Target, a Mur ligase C-terminal domain-containing protein from Flavobacteriales (possibly a single domain of it): MENKVFTIHRGKQSLSDKLLDAREKLIKELKSTEHRLEEVSELNGVLYINDSKATNLITTKDSIRCLKRPVVWIVNSTPHDRDFMLLNKMVEYKVKSIVIMGDSAEDIKKELKPLVDVIVQTSSLDEAIQEAKGLASKGDCVLFSPSCPPPPEYNNYVEMGVAFKQKVGTLG

Starting design, a 66-residue minibinder: QSRLELFLEFYNAFMVFVGQAQRESRQGAHLTDEEIFQTSIRRFARRYTSEDAQEFLRMLIRLVRQ

Modelled complex:
């Protein structure tokens, strides 16, 4: 018996096979864009954007760079110092106001206070969204971009993003 | 409800139309896979008219025909 190399040949796919493949691709594509610069809704001329996947400063910098509207930025506090030097010009140029979610915000206040009109500190995401609504005007966007890993009350960035979208859904 | 969850619900609804067209084909219509797909697209689009449903359908068609 000669040694045969068995090659698996893919024949022409049925519609059912194509639809199963498409389902997997759809899931992959939606996961890669959900929670990453995800436009949630526009309310009274203000665009609300879920960027909960931005768990570091570099990702947030890229997010702000992509936005064309003046930004009301919701950022999470963290006990870690973050090096905001990378964002200074971007914040000065594009960020109108900052809303802090959480208690430990000395890095934000120290580095970013001179660059924006208003900083407001809040104790929860729901409060942060409500404050951001009050600060935003027609033509602005509200960007939720935490710039750090989720705080203990959230298991992951998906849970934060869902909470953001749920609260925004109540504003209309 | 996340956009992923919504689009999976639309996918499941689309598959109901596919199953209906496949049954019709077996019962005498003798539809090709392309005819089944086109019939399912038409029926889905007639029933699901929201902007999200239209976006889902454009995405599905693109992914099937890649």
């Amino acid at each position: 018996m000669e040694n045969k190399v068995f090659t698996i040949h893919r024949g022409k796919q049925s519609l059912s096979d194509k639809l199963l493949d498409a389902r997997e691709k759809l899931i992959k594509e939606l996961k890669s864009t959900e929670h990453r610069l995800e436009e949630v809704s526009e309310l009274n001329g203000v665009l609300y954007i879920n960027d909960s996947k931005a768990t570091n400063l570099i990702t947030t910098k890229d997010s702000i760079r992509c936005l064309k509207r003046p930004v009301v930025w919701i950022v999470n506090s963290t006990p870690h110092d973050r090096d905001f030097m990378l964002l200074n010009k971007m914040v000065e140029y594009k960020v109108k106001s900052i809303v802090i979610m959480g208690d430990s915000a000395e890095d934000i206040k120290k580095e970013l206070k001179p660059l924006v009109d208003v900083i407001v500190q809040t104790s929860s995401l729901d409060e942060a969204i409500q404050e951001a609504k009050g600060l935003a005007s027609k033509g602005d966007c509200v960007l939720f971009s935490p710039s750090c890993p989720p705080p203990p009350e959230y298991n992951n960035y998906v849970e934060m993003g869902v909470a953001f979208k749920q609260k925004v859904g109540t504003l209309g | 409800q996340s956009r992923l969850e919504l689009f999976l619900e639309f996918y499941n609804a689309f598959m109901v139309f596919v199953g209906q067209a496949q049954r019709e084909s077996r019962q005498g219509a003798h539809l090709t896979d392309e005819e089944i797909f086109q019939t399912s697209i038409r029926r889905f689009a007639r029933r699901y008219t929201s902007e999200d449903a239209q976006e889902f359908l454009r995405m599905l068609i693109r992914l099937v025909r890649q």

The site centred on a target helix with an exposed hydrophobic face formed by L15, L19, A22, L26 and I27, followed by L30 and bordered by the charged K18, R23, K25 and E29. The binder's first and third helices lay along this face, while its second helix covered target L15. All structures and binding outcomes described here were computed, and no affinity was measured. At each step, mutations were made in the parent, the best design up to that point, and the variant was compared with it.

Step 1 combined S2H, R3H, L8Q and Q66E and gave a predicted loss. The histidines added contacts, binder H2 with target L37 and L67, and binder H3 with target L30, T33, R36 and L37. However, glutamine at position 8 only grazed target R23 and I27, against which leucine had packed, and glutamate at 66 lost the hydrogen bond to target K25. These losses may have outweighed the additions.

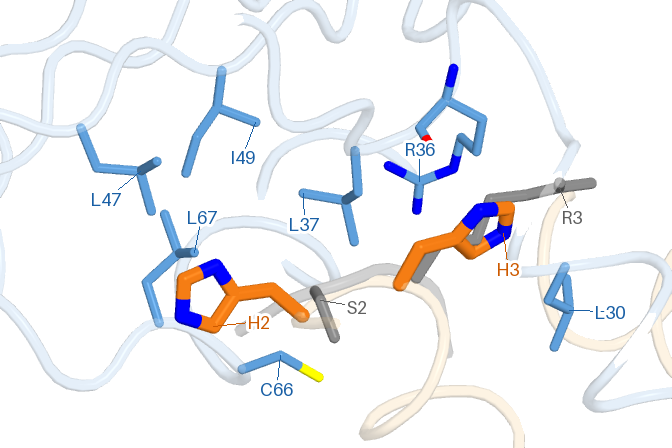
S2H and R3H near target L30, R36, L37 and L67, with the old binder overlaid on the new pose (old side chains gray, new ones orange, target residues blue). Here and below, any dashes link polar atoms that lie close in one sampled model; a bond that most other predictions lack is treated as absent in the text.

In step 2, F14D, F56Y, M59W and L63N ranked far lower, and the model could not place the binder reliably. All four original residues had packed on the target helix: position 14 on L19, and the others on L26 or its neighbours. Aspartate and asparagine are costly to bury against leucines, a plausible source of the loss.

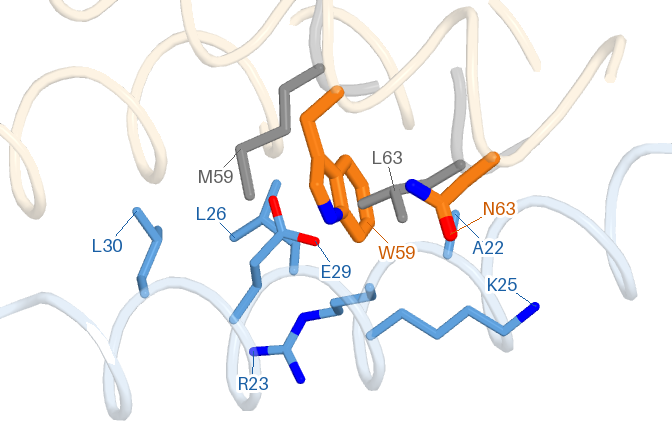
M59W and L63N overlaid on the parent's pose, beside target A22, K25, L26, E29 and L30.

With D33Y and M59W in step 3, the modelled interface deteriorated sharply. Binder Y33 packed on target S14 and L15 but lacked the aspartate's hydrogen bond to the L15 backbone. Binder W59 gained a hydrogen bond to target E29 but no longer reached L26, as the flexible methionine had. Either trade could have been responsible.

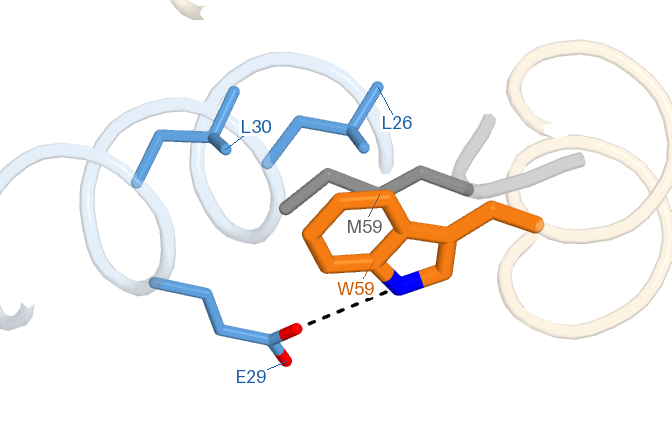
M59W beside target L26, E29 and L30.

Step 4 paired E5Y with Y11H and produced a predicted gain. Binder H11 kept the tyrosine's hydrogen bond to the target L19 backbone, gave up packing on L19 and added a hydrogen bond to target R23. Binder Y5 only brushed target C66. The pose shifted, and binder S2 now packed on and hydrogen bonded to target E39. The smaller ring at position 11 may have allowed this seating, although its effect was not isolated. The variant became the parent.

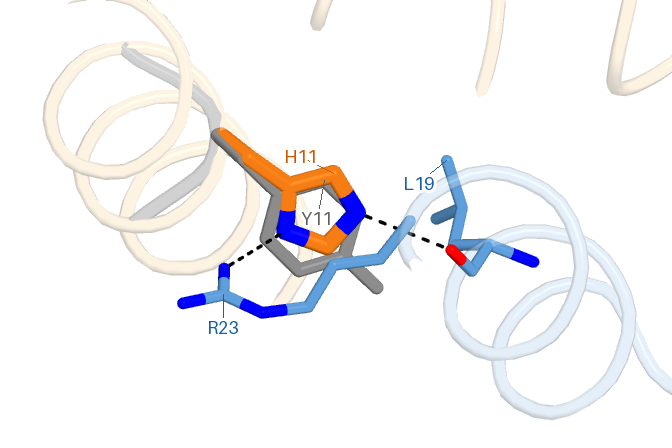
Y11H beside target L19 and R23, with the old binder overlaid on the new pose.

L6V and Q22N, in step 5, scored far below the parent. Binder L6 had packed among target L37, D62 and C66, whereas the shorter valine made no stable contact. Shortening binder Q22 also removed its hydrogen bond to target S16. The pose moved and the contacts with target E39 disappeared, suggesting that side-chain reach helped hold the binder in place.

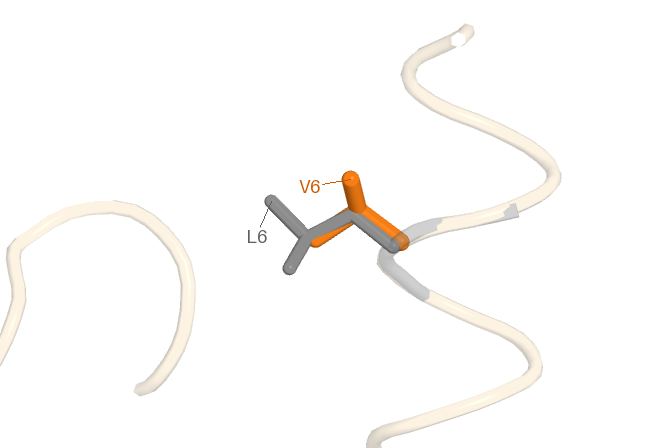
L6V, with the old binder overlaid on the new pose and no target residue near enough to draw.

Step 6 introduced R3P, F10M, Y48M and D52I, and the binder was much less likely to bind, by the model. Proline removed the hydrogen bonds from binder R3 to target T33 and the K31 backbone. Methionine at 10 lost the packing on target D62, methionine at 48 lost a marginal contact with target R65, and isoleucine at 52 could not replace the salt bridge to target R36. The pose shifted, and no single cause could be assigned.

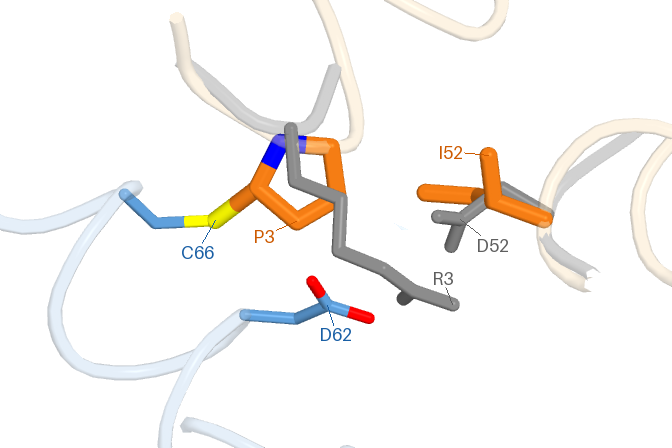
R3P and D52I with target D62 and C66, the old binder overlaid on the new pose.

In step 7, E9R with F10Y ranked lower. Binder E9 had formed salt bridges with target R65 and K68 and packed on C66, while binder F10 had packed on target D62. Neither replacement held a contact, and binder S2 came away from target E39. Repulsion between the new arginine and the basic target residues was a possible contributor.

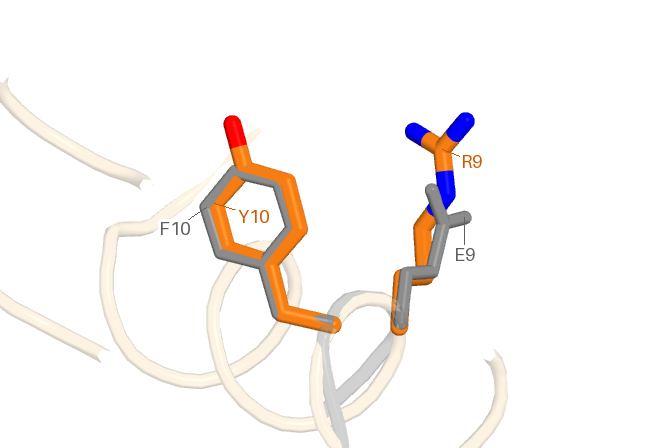
E9R and F10Y, with the old binder overlaid on the new pose and no target residue within drawing range.

The modelled interface improved in step 8 with E9L, N12E, E51D and L63I. Leucine at 9 exchanged the salt bridges for packing on target R65 and kept the contact with C66; arginine's aliphatic stem can serve as a hydrophobic partner. Isoleucine at 63 preserved the packing on target A22, K25 and L26. Binder E12 and D51 made no lasting contacts, and the hydrogen bonds from positions 11 and 12 to target R23 were lost, so these were apparently dispensable. All four mutations were carried forward.

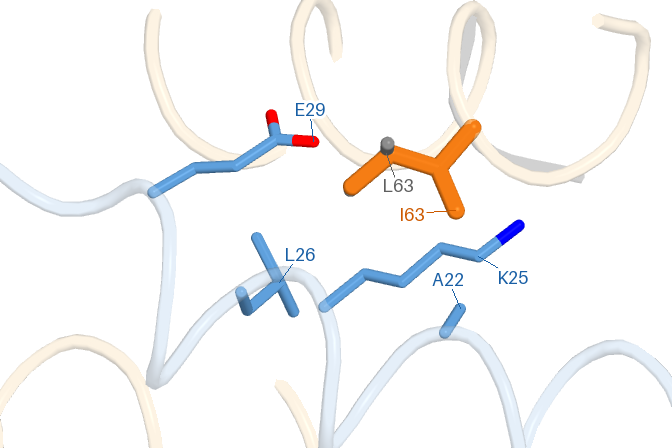
L63I beside target A22, K25, L26 and E29.

Step 9, comprising R3K, M15E, D33E and R62K, brought a large predicted loss and no dependable pose. M15E placed a charge where methionine had packed on target L19. The other mutations conserved charge but altered the groups that had bonded to target K31 and T33 (position 3), the L15 backbone (33) and E29 (62). Burying the new charge at 15 was a likely but unisolated liability.

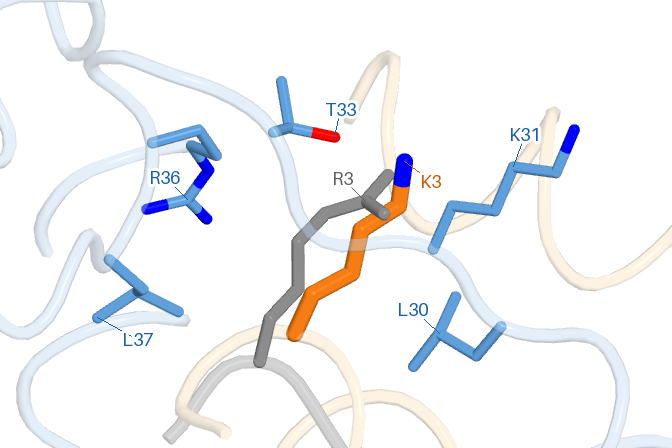
R3K overlaid on the parent's pose, near target L30, K31, T33, R36 and L37.

F7L alone, in step 10, scored above the parent. Phenylalanine had rested on target L30, whereas leucine packed on target L26 and I27, probably because the smaller branched side chain fitted better between them. Binder Y5 also settled on target C66, and binder R3 traded its hydrogen bond to target T33 for packing on L30. Binder L8 lost touch with target I27. This variant became the parent.

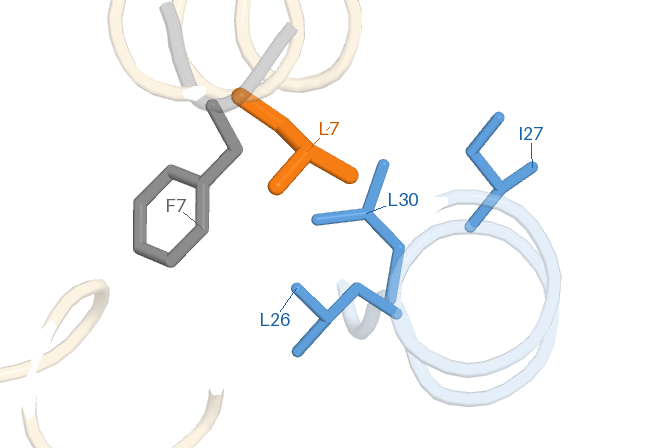
F7L beside target L26, I27 and L30.

In step 11, L6V, L9M, H11Y and D33Y ranked far lower, with the binder's position left uncertain. The mutations altered the leucines that had packed around target C66, the histidine beside target R23 and the aspartate bonded to the target L15 backbone. L6V and D33Y had each accompanied a large predicted loss before, but again their effects could not be separated.

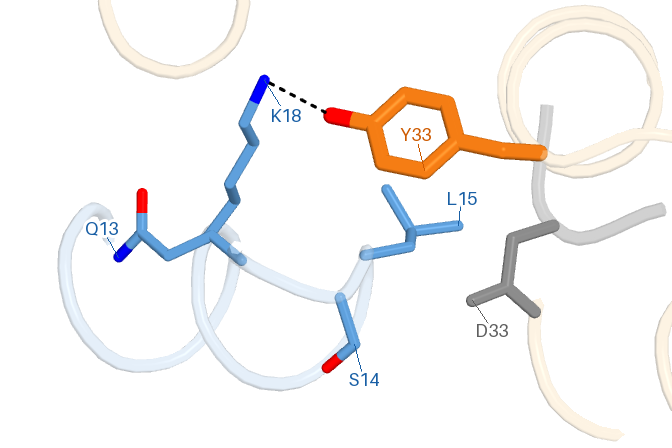
D33Y near target Q13, S14, L15 and K18.

Step 12 combined L7Y, L9E, D33E and Q54R, making binding less likely by the model. Tyrosine at 7 left target L26 and I27 for L30, where phenylalanine had sat, consistent with an aromatic ring fitting less well there. Glutamate at 9 replaced packing on target R65 with a salt bridge. Glutamate at 33 retained the hydrogen bond to the target L15 backbone, and position 54 stayed out of contact.

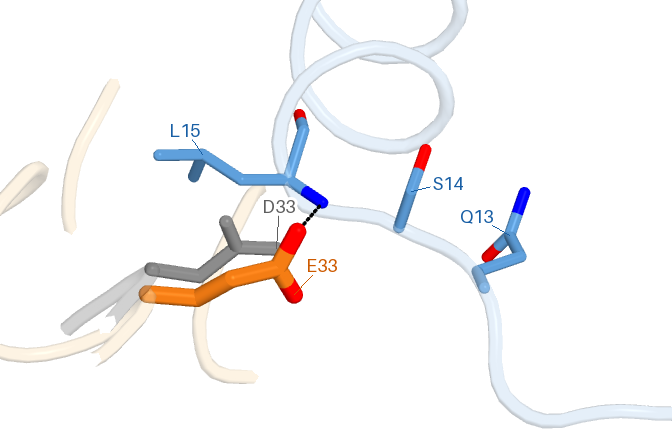
D33E beside target Q13, S14 and L15.

A large predicted loss followed L9I, D33Y, I36V and L60A in step 13, and no reliable complex was obtained. I36V and L60A shrank side chains that had packed on target L15 and L19, respectively, and may have left gaps. D33Y again removed the carboxylate beside the target L15 backbone, while L9I changed the branching next to target R65 and C66.

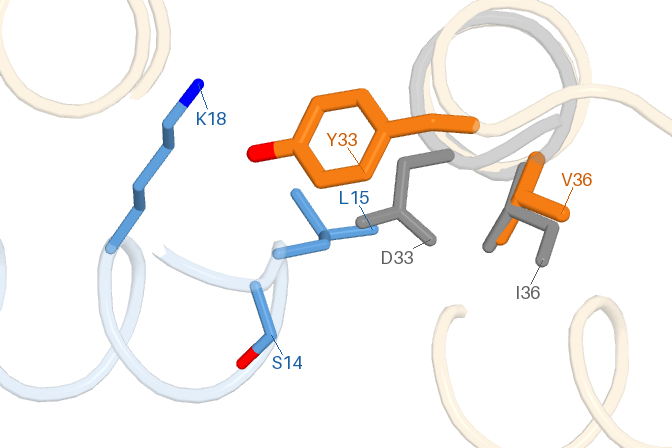
D33Y and I36V overlaid on the parent's pose, near target S14, L15 and K18.

F10L and H11Y, in step 14, scored well below the parent. Leucine at 10 lost the phenylalanine's contact with target D62. Tyrosine at 11 kept the hydrogen bond to the target L19 backbone and regained packing on L19, so its own contacts did not explain the result. The loss could have reflected the missing ring at 10, the larger ring at 11, or both.

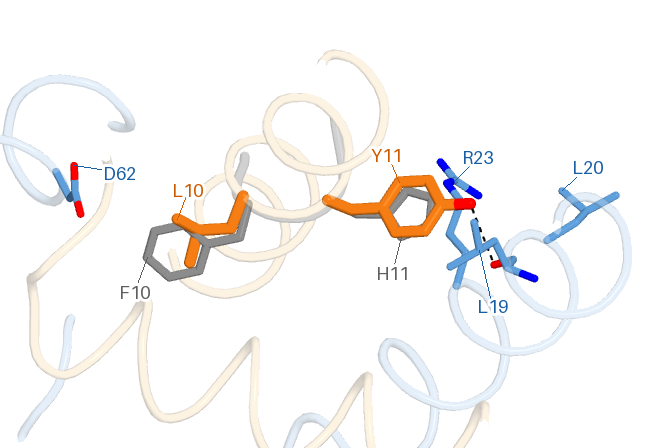
H11Y and F10L with target L19, L20, R23 and D62.

In step 15, R47E left the ranking essentially unchanged. Neither side chain made a persistent contact with the target, which probably explained why a charge reversal was tolerated. The parent was kept.

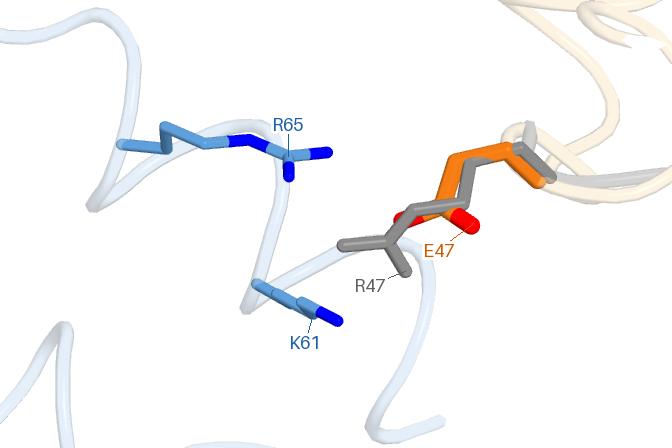
R47E near target K61 and R65.

Step 16 tested L9E alone, and the modelled interface deteriorated markedly. Glutamate formed a salt bridge with target R65 and still touched C66, yet this did not make up for the leucine. The cost of desolvating a carboxylate may have exceeded the value of the ion pair. The result suggested that E9L had contributed to the gain in step 8, although the contacts did not explain why the loss was milder in step 12, which also included L9E.

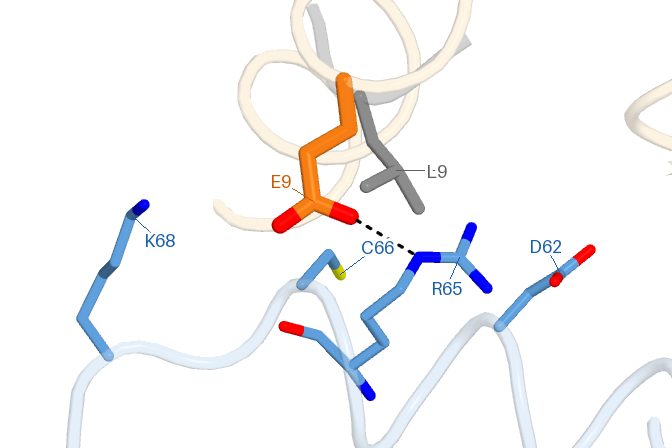
L9E beside target D62, R65, C66 and K68.

With F37I and S50K in step 17, the design ranked far lower and lacked a well-defined pose. Binder F37 had covered target L15, and isoleucine offered less surface for this. Binder S50 had packed on target I58 and hydrogen bonded to D62, a close approach that a long lysine might not have fitted despite its complementary charge.

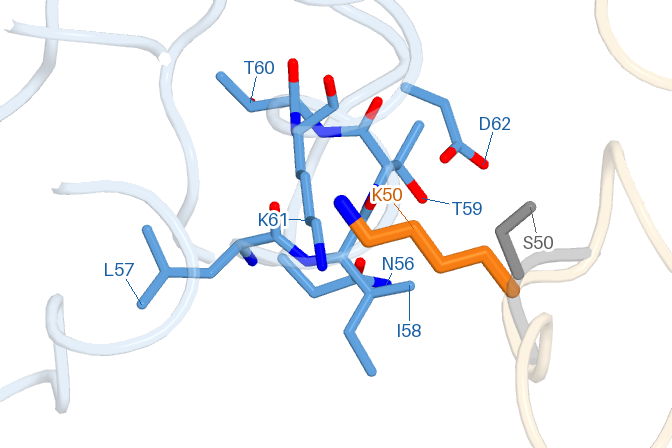
S50K overlaid on the parent's pose, near target I58, T59, K61 and D62.

Step 18 introduced L9T and F14E, for a large predicted loss. Threonine at 9 no longer packed on target R65 and C66, and glutamate at 14 lost the contact with target L19. Polar residues thus replaced hydrophobic ones on two separate parts of the site, and both may have contributed.

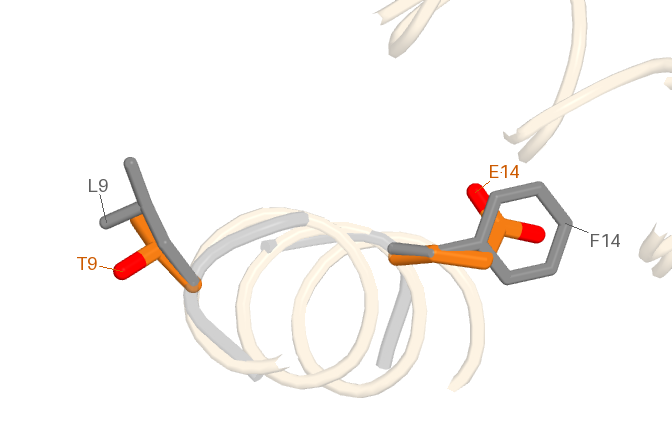
L9T and F14E, with the old binder overlaid on the new pose and no target residue close enough to show.

In step 19, V18F and I63E made binding far less likely by the model, which found no convincing pose. Phenylalanine may have been too bulky where valine had packed on target L19. Glutamate at 63 could in principle have paired with target K25, but it also put a charge where isoleucine had covered target A22 and L26.

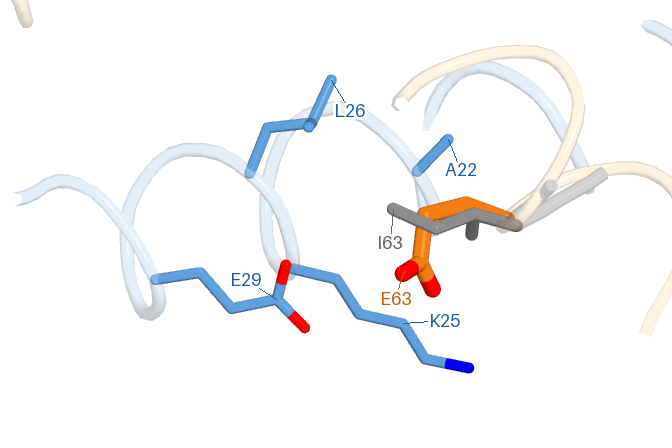
I63E overlaid on the parent's pose, beside target A22, K25, L26 and E29.

The best design was the variant from step 10, carrying E5Y, F7L, E9L, Y11H, N12E, E51D and L63I. It ranked far higher than the starting design, and its interface was predicted with confidence.

Final design: QSRLYLLLLFHEAFMVFVGQAQRESRQGAHLTDEEIFQTSIRRFARRYTSDDAQEFLRMLIRIVRQ

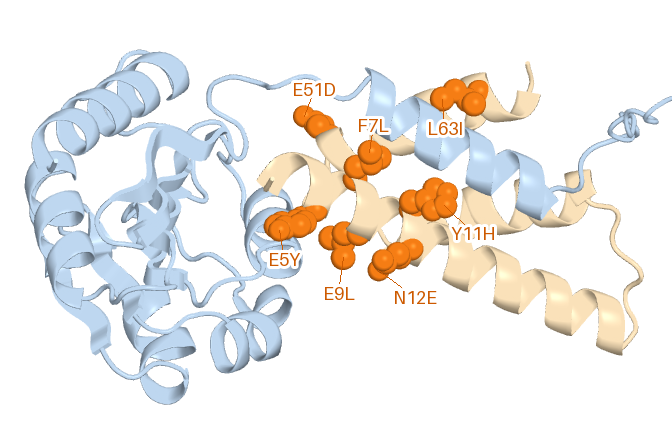
The whole final complex, with the target pale blue, the binder pale orange and side chains that differ from the start as orange spheres.

Overall, the predictions favored hydrophobic coverage of the target helix. Binder I36 and F37 covered target L15; binder F14, M15, V18 and L60 surrounded target L19; and binder L7, F56, M59 and I63 packed on target L26. On the adjoining surface, binder L6, L9 and F10 engaged target D62, R65 and C66, with binder Y5 alongside. The clearest preferences, each supported by a single mutation, were for leucine over phenylalanine at position 7 and leucine over glutamate at position 9, even though glutamate offered a salt bridge.

The favored polar contacts were hydrogen bonds from binder H11 and D33 to the target L19 and L15 backbones and from binder S2 and S50 to target E39 and D62, together with salt bridges from binder D52 and R62 to target R36 and E29. On evidence mostly from combined mutations, the predictions argued against charged or polar residues at binder positions 9, 14, 15 and 63, smaller side chains at 6, 10, 36, 37 and 60, and much bulkier ones at 18, 33, 50 and 59.